# A nanobody against the small subunit of molybdopterin converting factor

The target is the small subunit of molybdopterin converting factor from Archaeoglobales, or possibly one domain of it: MRCTLELFATLREKYRVKKLDVEFEGDLHDFFVSASRILGEEFLNDVYSNFEERIFRDDRLITVNGRNLKDIKGIPQLKDGDLIAVFPPVAGG

The starting binder is a 120-residue nanobody (VHH): QVQLQESGGGLVQAGGSLRLSCAASGSIFSINLMGWYRQAPGKQRELVAHSYSDGSTDYADSVKGRFTISRDNAKNTVYLQMNSLKPEDTAVYYCNAYIKVRGGYLLNYWGQGTQVTVSS

The two are predicted to dock like this:
């Protein structure tokens, strides 16, 4: 399965990437783990507040096809070609 | 500018071997991912193998145990050793890489493709 990661603002500058196509199998967790193999393990700290318990950060916007992750019930069902966007915290957070 | 150049394709009998090469050239700061995709007539392009900058690799299930991806970072070159070739491996093989140019962004680059034909 192939989905696209898009990074914005300070994350875009931190990693020097706008869009990254990611090959993976599984769910959103597996998507982010696979992206970290390209971007470096520090990327997981920008997505998770607790990686081992799979708890995403609550201080920033993460979207799946433009929908806020917080508004999606349960585990997001990903399909080929989906767009996952990650934004940094507001005000340089 | 970055360019990817494949070589090593050709015609081979079933059970034979080929080694593909892909050299990246240009203003390269880092290569975060290099790999191979293939496309058979009438099919979608599919991942064959990835080589990540941390030295890890991934393979499509259909090629595991037969194909080996490797890199020479000094030459910015990735290789695909293809052993025990089957007619279903017949495809155009494309090099693909995520490369960060100096002062630039990490971008995706494709080679022009090299034909591999496996006859029965």
């Amino acid at each position: 399965m192939r989905c696209t990661l898009e990074l914005f603002a300070t994350l875009r500058e931190k990693y020097r990437v706008k869009k990254l196509d990611v090959e993976f199998e599984g769910d959103l967790h597996d998507f982010f783990v696979s992206a970290s193999r390209i971007l470096g393990e520090e990327f997981l700290n920008d997505v998770y507040s607790n990686f081992e318990e799979r708890i995403f950060r609550d201080d920033r916007l993460i979207t799946v096809n433009g929908r806020n992750l917080k508004d999606i019930k349960g585990i997001p069902q990903l399909k080929d070609g989906d767009l996952i966007a990650v934004f940094p915290p507001v005000a340089g957070g | 500018q970055v360019q990817l150049q494949e070589s090593g394709g050709g015609l081979v009998q079933a059970g034979g071997s080929l080694r593909l090469s892909c050299a990246a050239s240009g203003s390269i700061f880092s290569i975060n991912l290099m790999g191979w995709y293939r496309q058979a007539p009438g099919k979608q392009r599919e991942l064959v193998a990835h080589s990540y900058s941390d030295g890890s690799t991934d393979y499509a299930d259909s090629v595991k145990g037969r194909f080996t991806i490797s890199r020479d970072n000094a030459k910015n070159t990735v290789y695909l050793q293809m052993n025990s070739l089957k007619p279903e491996d017949t495809a155009v093989y494309y090099c693909n890489a995520y490369i960060k140019v100096r002062g630039g962004y990490l971008l995706n680059y494709w080679g022009q493709g090299t034909q591999v034909t496996v006859s029965s």

The target site comprises helical residues R12, E13, Y15 and R37 to L39, a loop from R16 to K18, and strand residues including K19, L20, D21 and E23. Initially, the binder's CDR1 and CDR2 face R37 and I38, its L47 and H50 meet E23, and CDR3 follows the loop and adjoining strand. Numbering runs sequentially along each chain, without an antibody numbering scheme.

All structures and effects on binding here are computed, not measured, and each outcome reflects how a structure prediction rates the interface. Every variant is built on and compared with the parent sequence, meaning the best design up to that point.

## CDR1 and CDR2 at the target helix

Y52E, in CDR2, is predicted to destabilize the complex severely. The parent's tyrosine lies against target R37 and I38, whereas the variant cannot be placed on the target with confidence. Glutamate could in principle pair with R37, but binder D58 already does so, and losing the ring probably removes useful cover from the nonpolar I38.

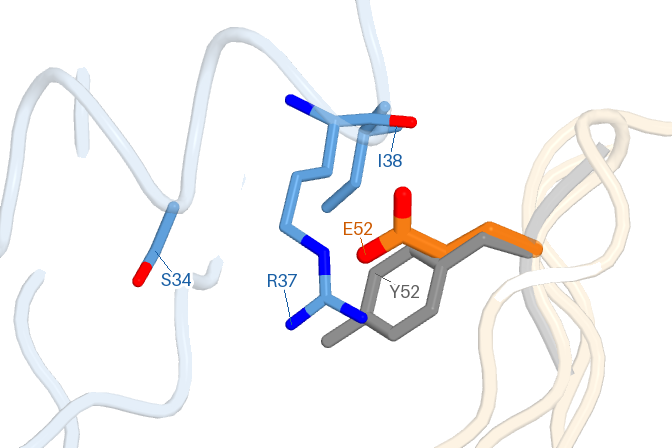
Y52E, laid onto the parent's pose, near target S34, R37 and I38, with the old side chain gray, the new one orange and target residues blue. Dashes in these pictures mark polar contacts in a single prediction; only those that persist from model to model count as bonds in the text.

Combining L33I in CDR1 with Y52W gives a variant far inferior by the score. Both original residues touch target I38, and no reliable binding mode emerges once they are replaced. The mutations keep the aliphatic and aromatic character, so shape may be the problem, though neither can be blamed individually.

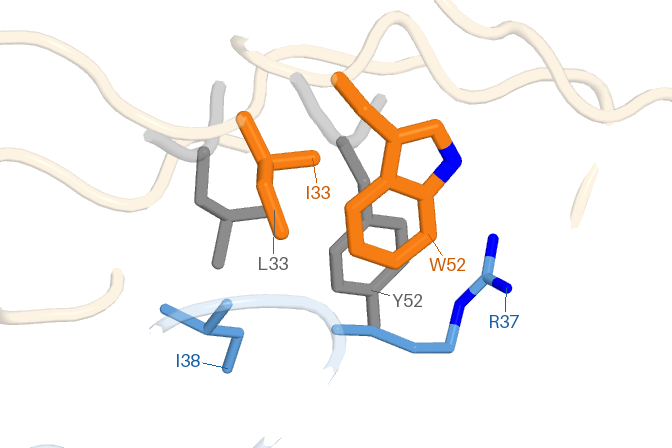
Y52W and L33I beside target R37 and I38.

## CDR3 along the target loop

The CDR3 mutation Y105R is predicted to be strongly destabilizing. Tyrosine here rests against target R12, R16, V17 and K18 and hydrogen-bonds to E13. With arginine, the position of the binder becomes uncertain. A likely reason is that a flexible, positive side chain replaces a flat ring among three basic residues.

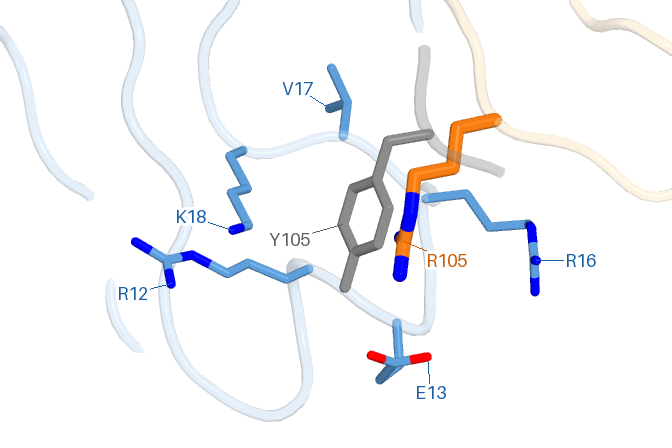
Y105R with target R12, E13, R16, V17 and K18.

L106V is also much inferior by the score. The leucine forms a backbone-to-backbone hydrogen bond with target R16 and leans its side chain on V17, while the variant has no dependable pose. Valine could make the same backbone bond, so its shorter reach or its branching next to the main chain is the more plausible cause.

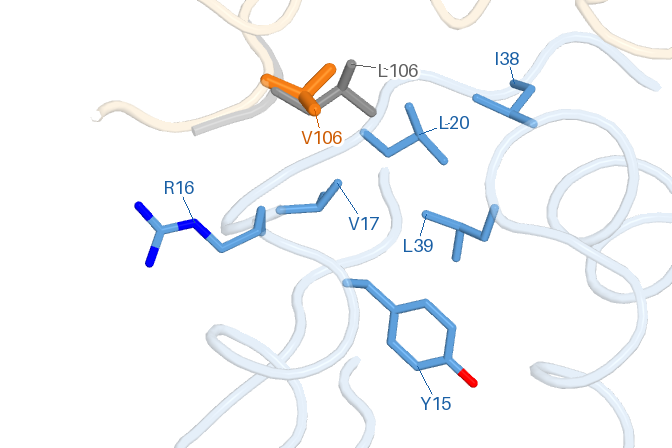
L106V among target Y15, R16, V17, L20, I38 and L39.

Together, L33R and L106F are predicted to destabilize the complex greatly. They replace the leucines touching target I38 and V17, respectively, and leave the docking unresolved. A charge beside I38 or a bulky ring beside V17 could each be responsible.

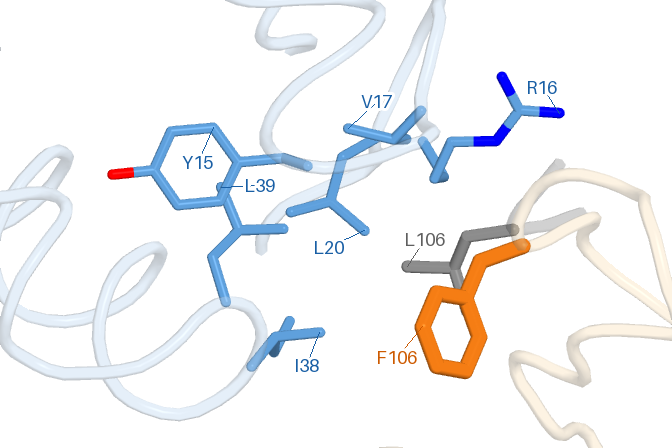
L106F, from the double variant laid onto the parent's pose, with target Y15, R16, V17, L20, I38 and L39.

By the score, Y105T is far inferior to the parent, and its placement is unreliable. Threonine keeps a hydroxyl but is probably too short to reach target E13 or to span R12 and R16 to K18 as tyrosine does. Since it is neutral, charge repulsion alone cannot explain this position's sensitivity.

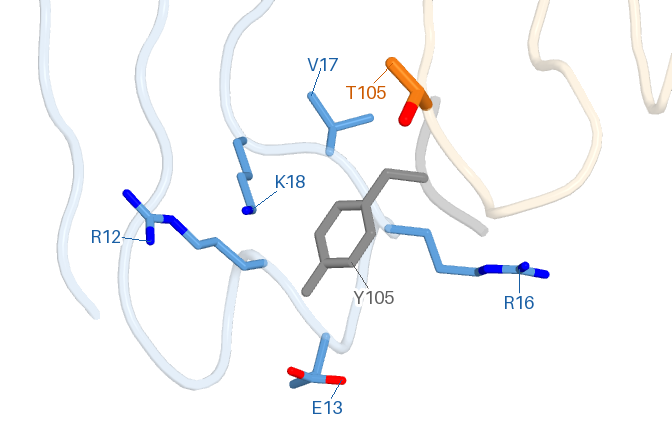
Y105T near target R12, E13, R16, V17 and K18.

## CDR3 and CDR1 around L20, R16 and I38

Y98A, in CDR3, is predicted to stabilize the complex, and the variant becomes the parent sequence. Tyrosine lies against target L20 and hydrogen-bonds to the D21 backbone, while alanine only grazes L20 and I38. Elsewhere, binder N32 gains contact with I38, binder Y37 meets E23, and binder G104 forms a backbone hydrogen bond to R16, although K100 loses its bond to the target Y15 backbone. The benefit may therefore come from the binder settling differently across the site.

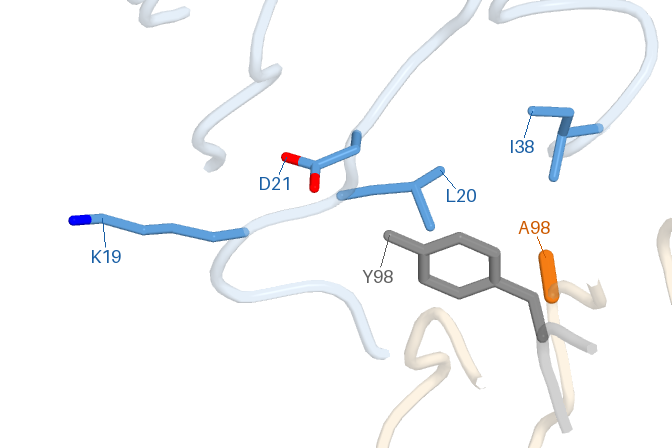
Y98A with target K19, L20, D21 and I38.

A large predicted destabilization follows from K100W. This CDR3 lysine runs alongside target R16, and the tryptophan variant yields no trustworthy arrangement. Although the mutation removes a positive charge near an arginine, the rigid indole may not fit where a slender chain does.

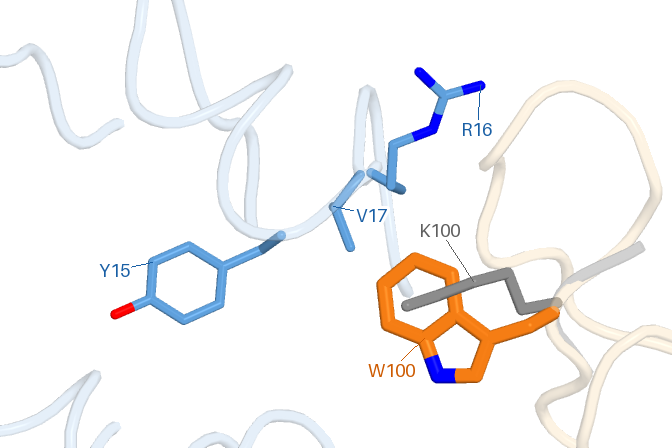
K100W, laid onto the parent's pose, near target Y15, R16 and V17.

L33E is markedly inferior by the score. Leucine provides a hydrophobic partner for target I38, and with glutamate the complex is no longer confidently modelled. The cost of burying a carboxylate against that side chain probably outweighs any attraction to nearby target R37.

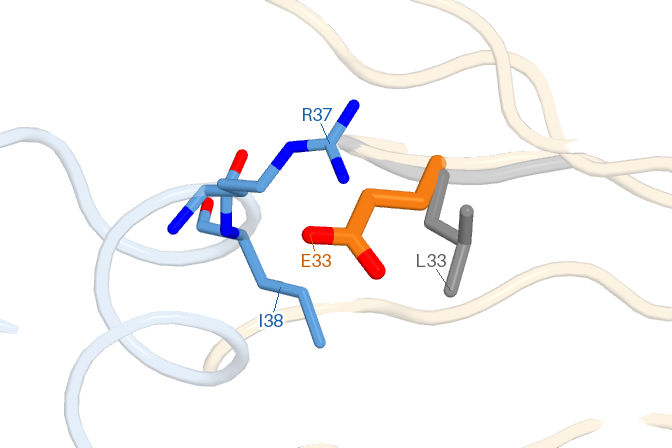
L33E, laid onto the parent's pose, beside target R37 and I38.

The pair F29E and Y105W is predicted to stabilize the complex, and both mutations are carried forward. In CDR1, F29 has no persistent target contact, but E29 forms a salt bridge with target R16. W105 keeps the tyrosine's contacts with R12, R16, V17 and K18 while giving up the hydrogen bond to E13. Binder V101 adds a backbone hydrogen bond to R16, and K100 now brings its own positive charge close to that arginine. The salt bridge and the broader ring are both plausible contributors, but their effects are not separated.

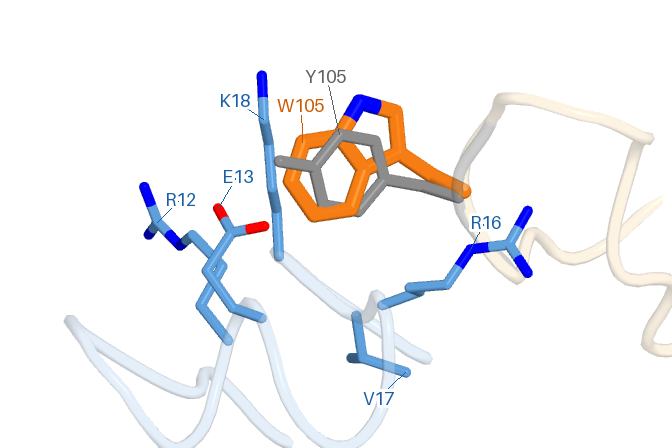
Y105W, from the double variant, with target R12, E13, R16, V17 and K18.

The reversion A98Y leaves the score essentially unchanged, so the parent keeps alanine. Tyrosine recovers its contact with target L20 and its bond to the D21 backbone, and binder Y37 gains a hydrogen bond to E23. In exchange, binder L106 loses touch with L20, and binder N108 loses both its contact and its hydrogen bond with D21. These look like two comparable ways of engaging the strand, and alanine's earlier advantage appears to depend on the surrounding sequence.

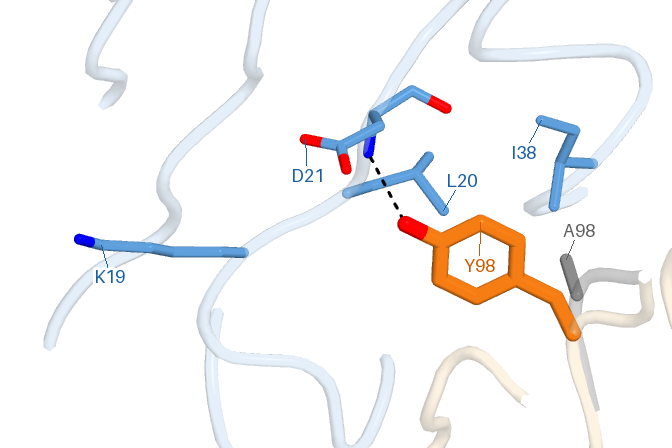
A98Y with target K19, L20, D21 and I38.

W105S is predicted to destabilize the complex substantially. Where tryptophan covers target R12, R16, V17 and K18, serine just brushes R16. Binder R45 also comes near the similarly charged target R2. Together with the arginine and threonine results, this suggests that position 105 needs a broad aromatic face.

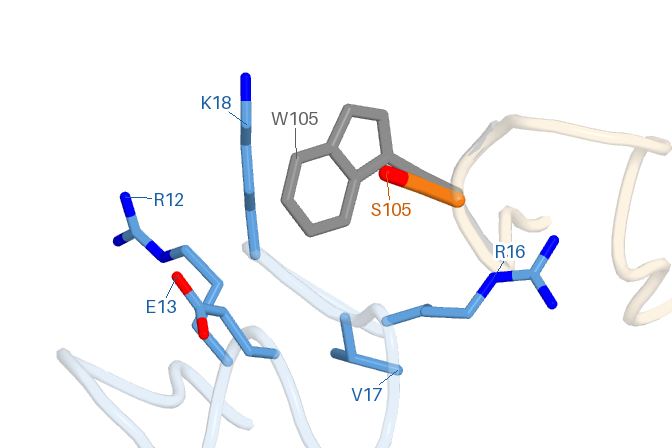
W105S near target R12, E13, R16, V17 and K18.

## CDR3 beside the target strand and loop

A variant carrying A98G and N108M is far inferior by the score. Glycine gives up alanine's light contact with target L20 and I38. Methionine reaches L20 but lacks the asparagine's contact with D21 and its hydrogen bond to that residue's backbone. Binder K100 also stops resting on R16. The added hydrophobic contact apparently fails to offset these losses, which cannot be assigned to one mutation.

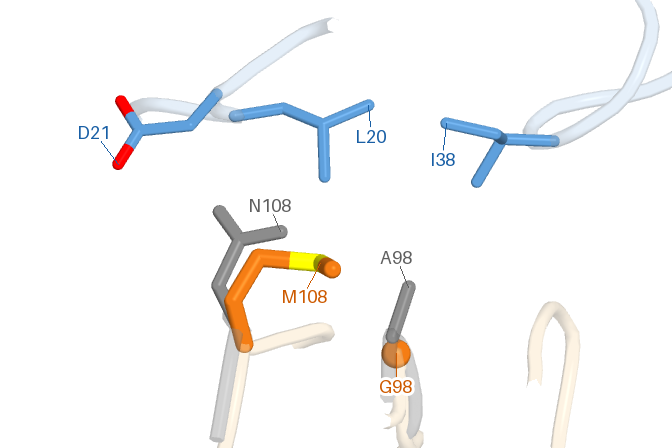
N108M and A98G with target L20, D21 and I38.

L107T is superior by the score and joins the parent sequence. The leucine makes no lasting contact with the target, and threonine only skims K19 and L20, while binder L106 loses its contact with L20. These changes do not readily explain the gain. One possibility is that a small, polar residue that favors extended backbones suits this stretch of CDR3.

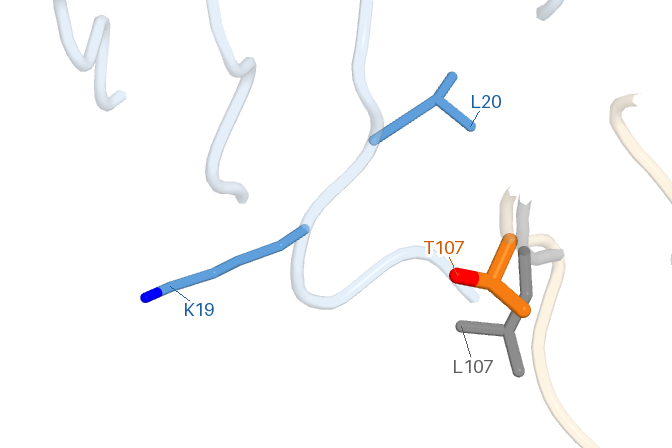
L107T beside target K19 and L20.

Introducing L33W and A98W together is predicted to be highly destabilizing. In the parent, L33 sits against target I38, and A98 lightly touches both I38 and L20. The variant has no well-defined pose. Two indoles directed at the same small patch may crowd it, but either could be harmful alone.

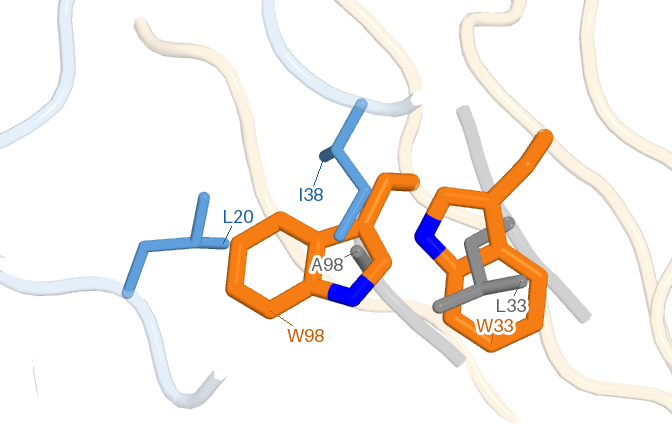
A98W and L33W with target L20 and I38.

With A98E, the design is far inferior by the score, and its docking becomes uncertain. The mutation replaces a methyl group near the hydrophobic target L20 and I38 with a carboxylate, which would also lie near the acidic D21. Since both alanine and tyrosine are accepted, charge is a likelier problem than size.

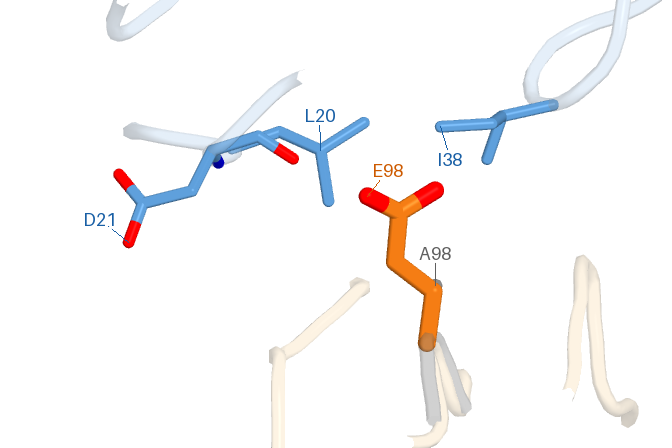
A98E, laid onto the parent's pose, near target L20, D21 and I38.

G104L is predicted to destabilize the complex. The backbone hydrogen bond from this position to target R16 survives, and leucine adds no new contact, so the contacts do not account for the decline. Glycine may allow a CDR3 conformation that is less comfortable for a residue with a side chain.

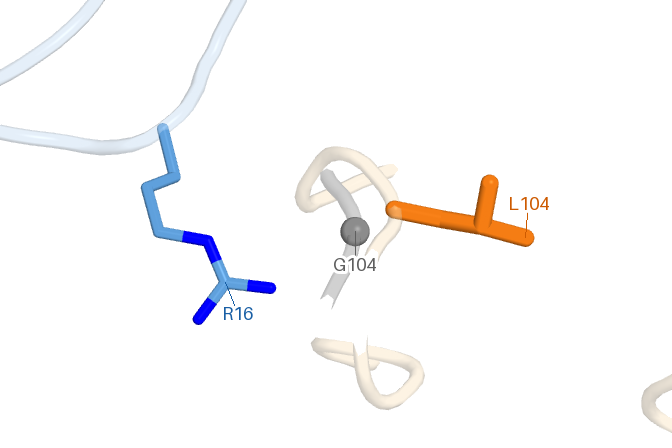
G104L beside target R16.

On its own, A98G is inferior by the score. Alanine's slight contact with target L20 and I38 disappears, and glycine may also loosen the base of CDR3. The drop is smaller than with A98G and N108M together, hinting that N108M adds its own cost, although the two parents differ at position 107.

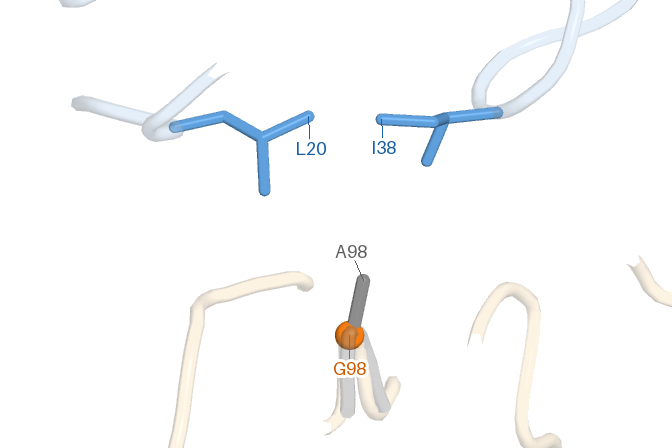
A98G with target L20 and I38.

## The resulting interface

The best design carries F29E, Y98A, Y105W and L107T. It is far superior to the starting nanobody by the score, and its interface is predicted with confidence.

Its sequence is: QVQLQESGGGLVQAGGSLRLSCAASGSIESINLMGWYRQAPGKQRELVAHSYSDGSTDYADSVKGRFTISRDNAKNTVYLQMNSLKPEDTAVYYCNAAIKVRGGWLTNYWGQGTQVTVSS

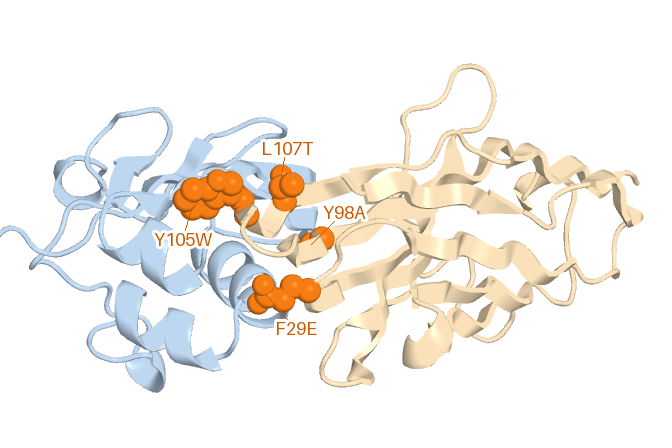
The whole final complex, with the target pale blue, the binder pale orange and side chains that differ from the start shown as orange spheres.

## What the target wants from a binder

Along the target's R16 loop, the predictions favor tyrosine or tryptophan at binder position 105, leucine at 106 against V17, and glycine at 104. Target R16 is a hub, hydrogen-bonding with the backbones of binder V101, G104 and L106, lying against K100 and forming a salt bridge with E29, a residue tested only alongside W105.

At the target's R37 and I38, the favored arrangement keeps binder L33 and Y52 as packing partners. N32 and S56 supply hydrogen bonds and D58 pairs with R37, though these three are untested.

Along the strand, the predictions favor alanine or tyrosine at binder position 98, threonine over leucine at 107 and, less certainly, asparagine at 108 for its bond to the target D21 backbone. Binder Y37, L47 and H50, also untested, surround target E23.

The predictions argue against glutamate at binder positions 33, 52 and 98, all close to target I38, and against arginine or small polar residues at 105. They also disfavor glycine at 98, tryptophan at 100, leucine at 104 and valine at 106.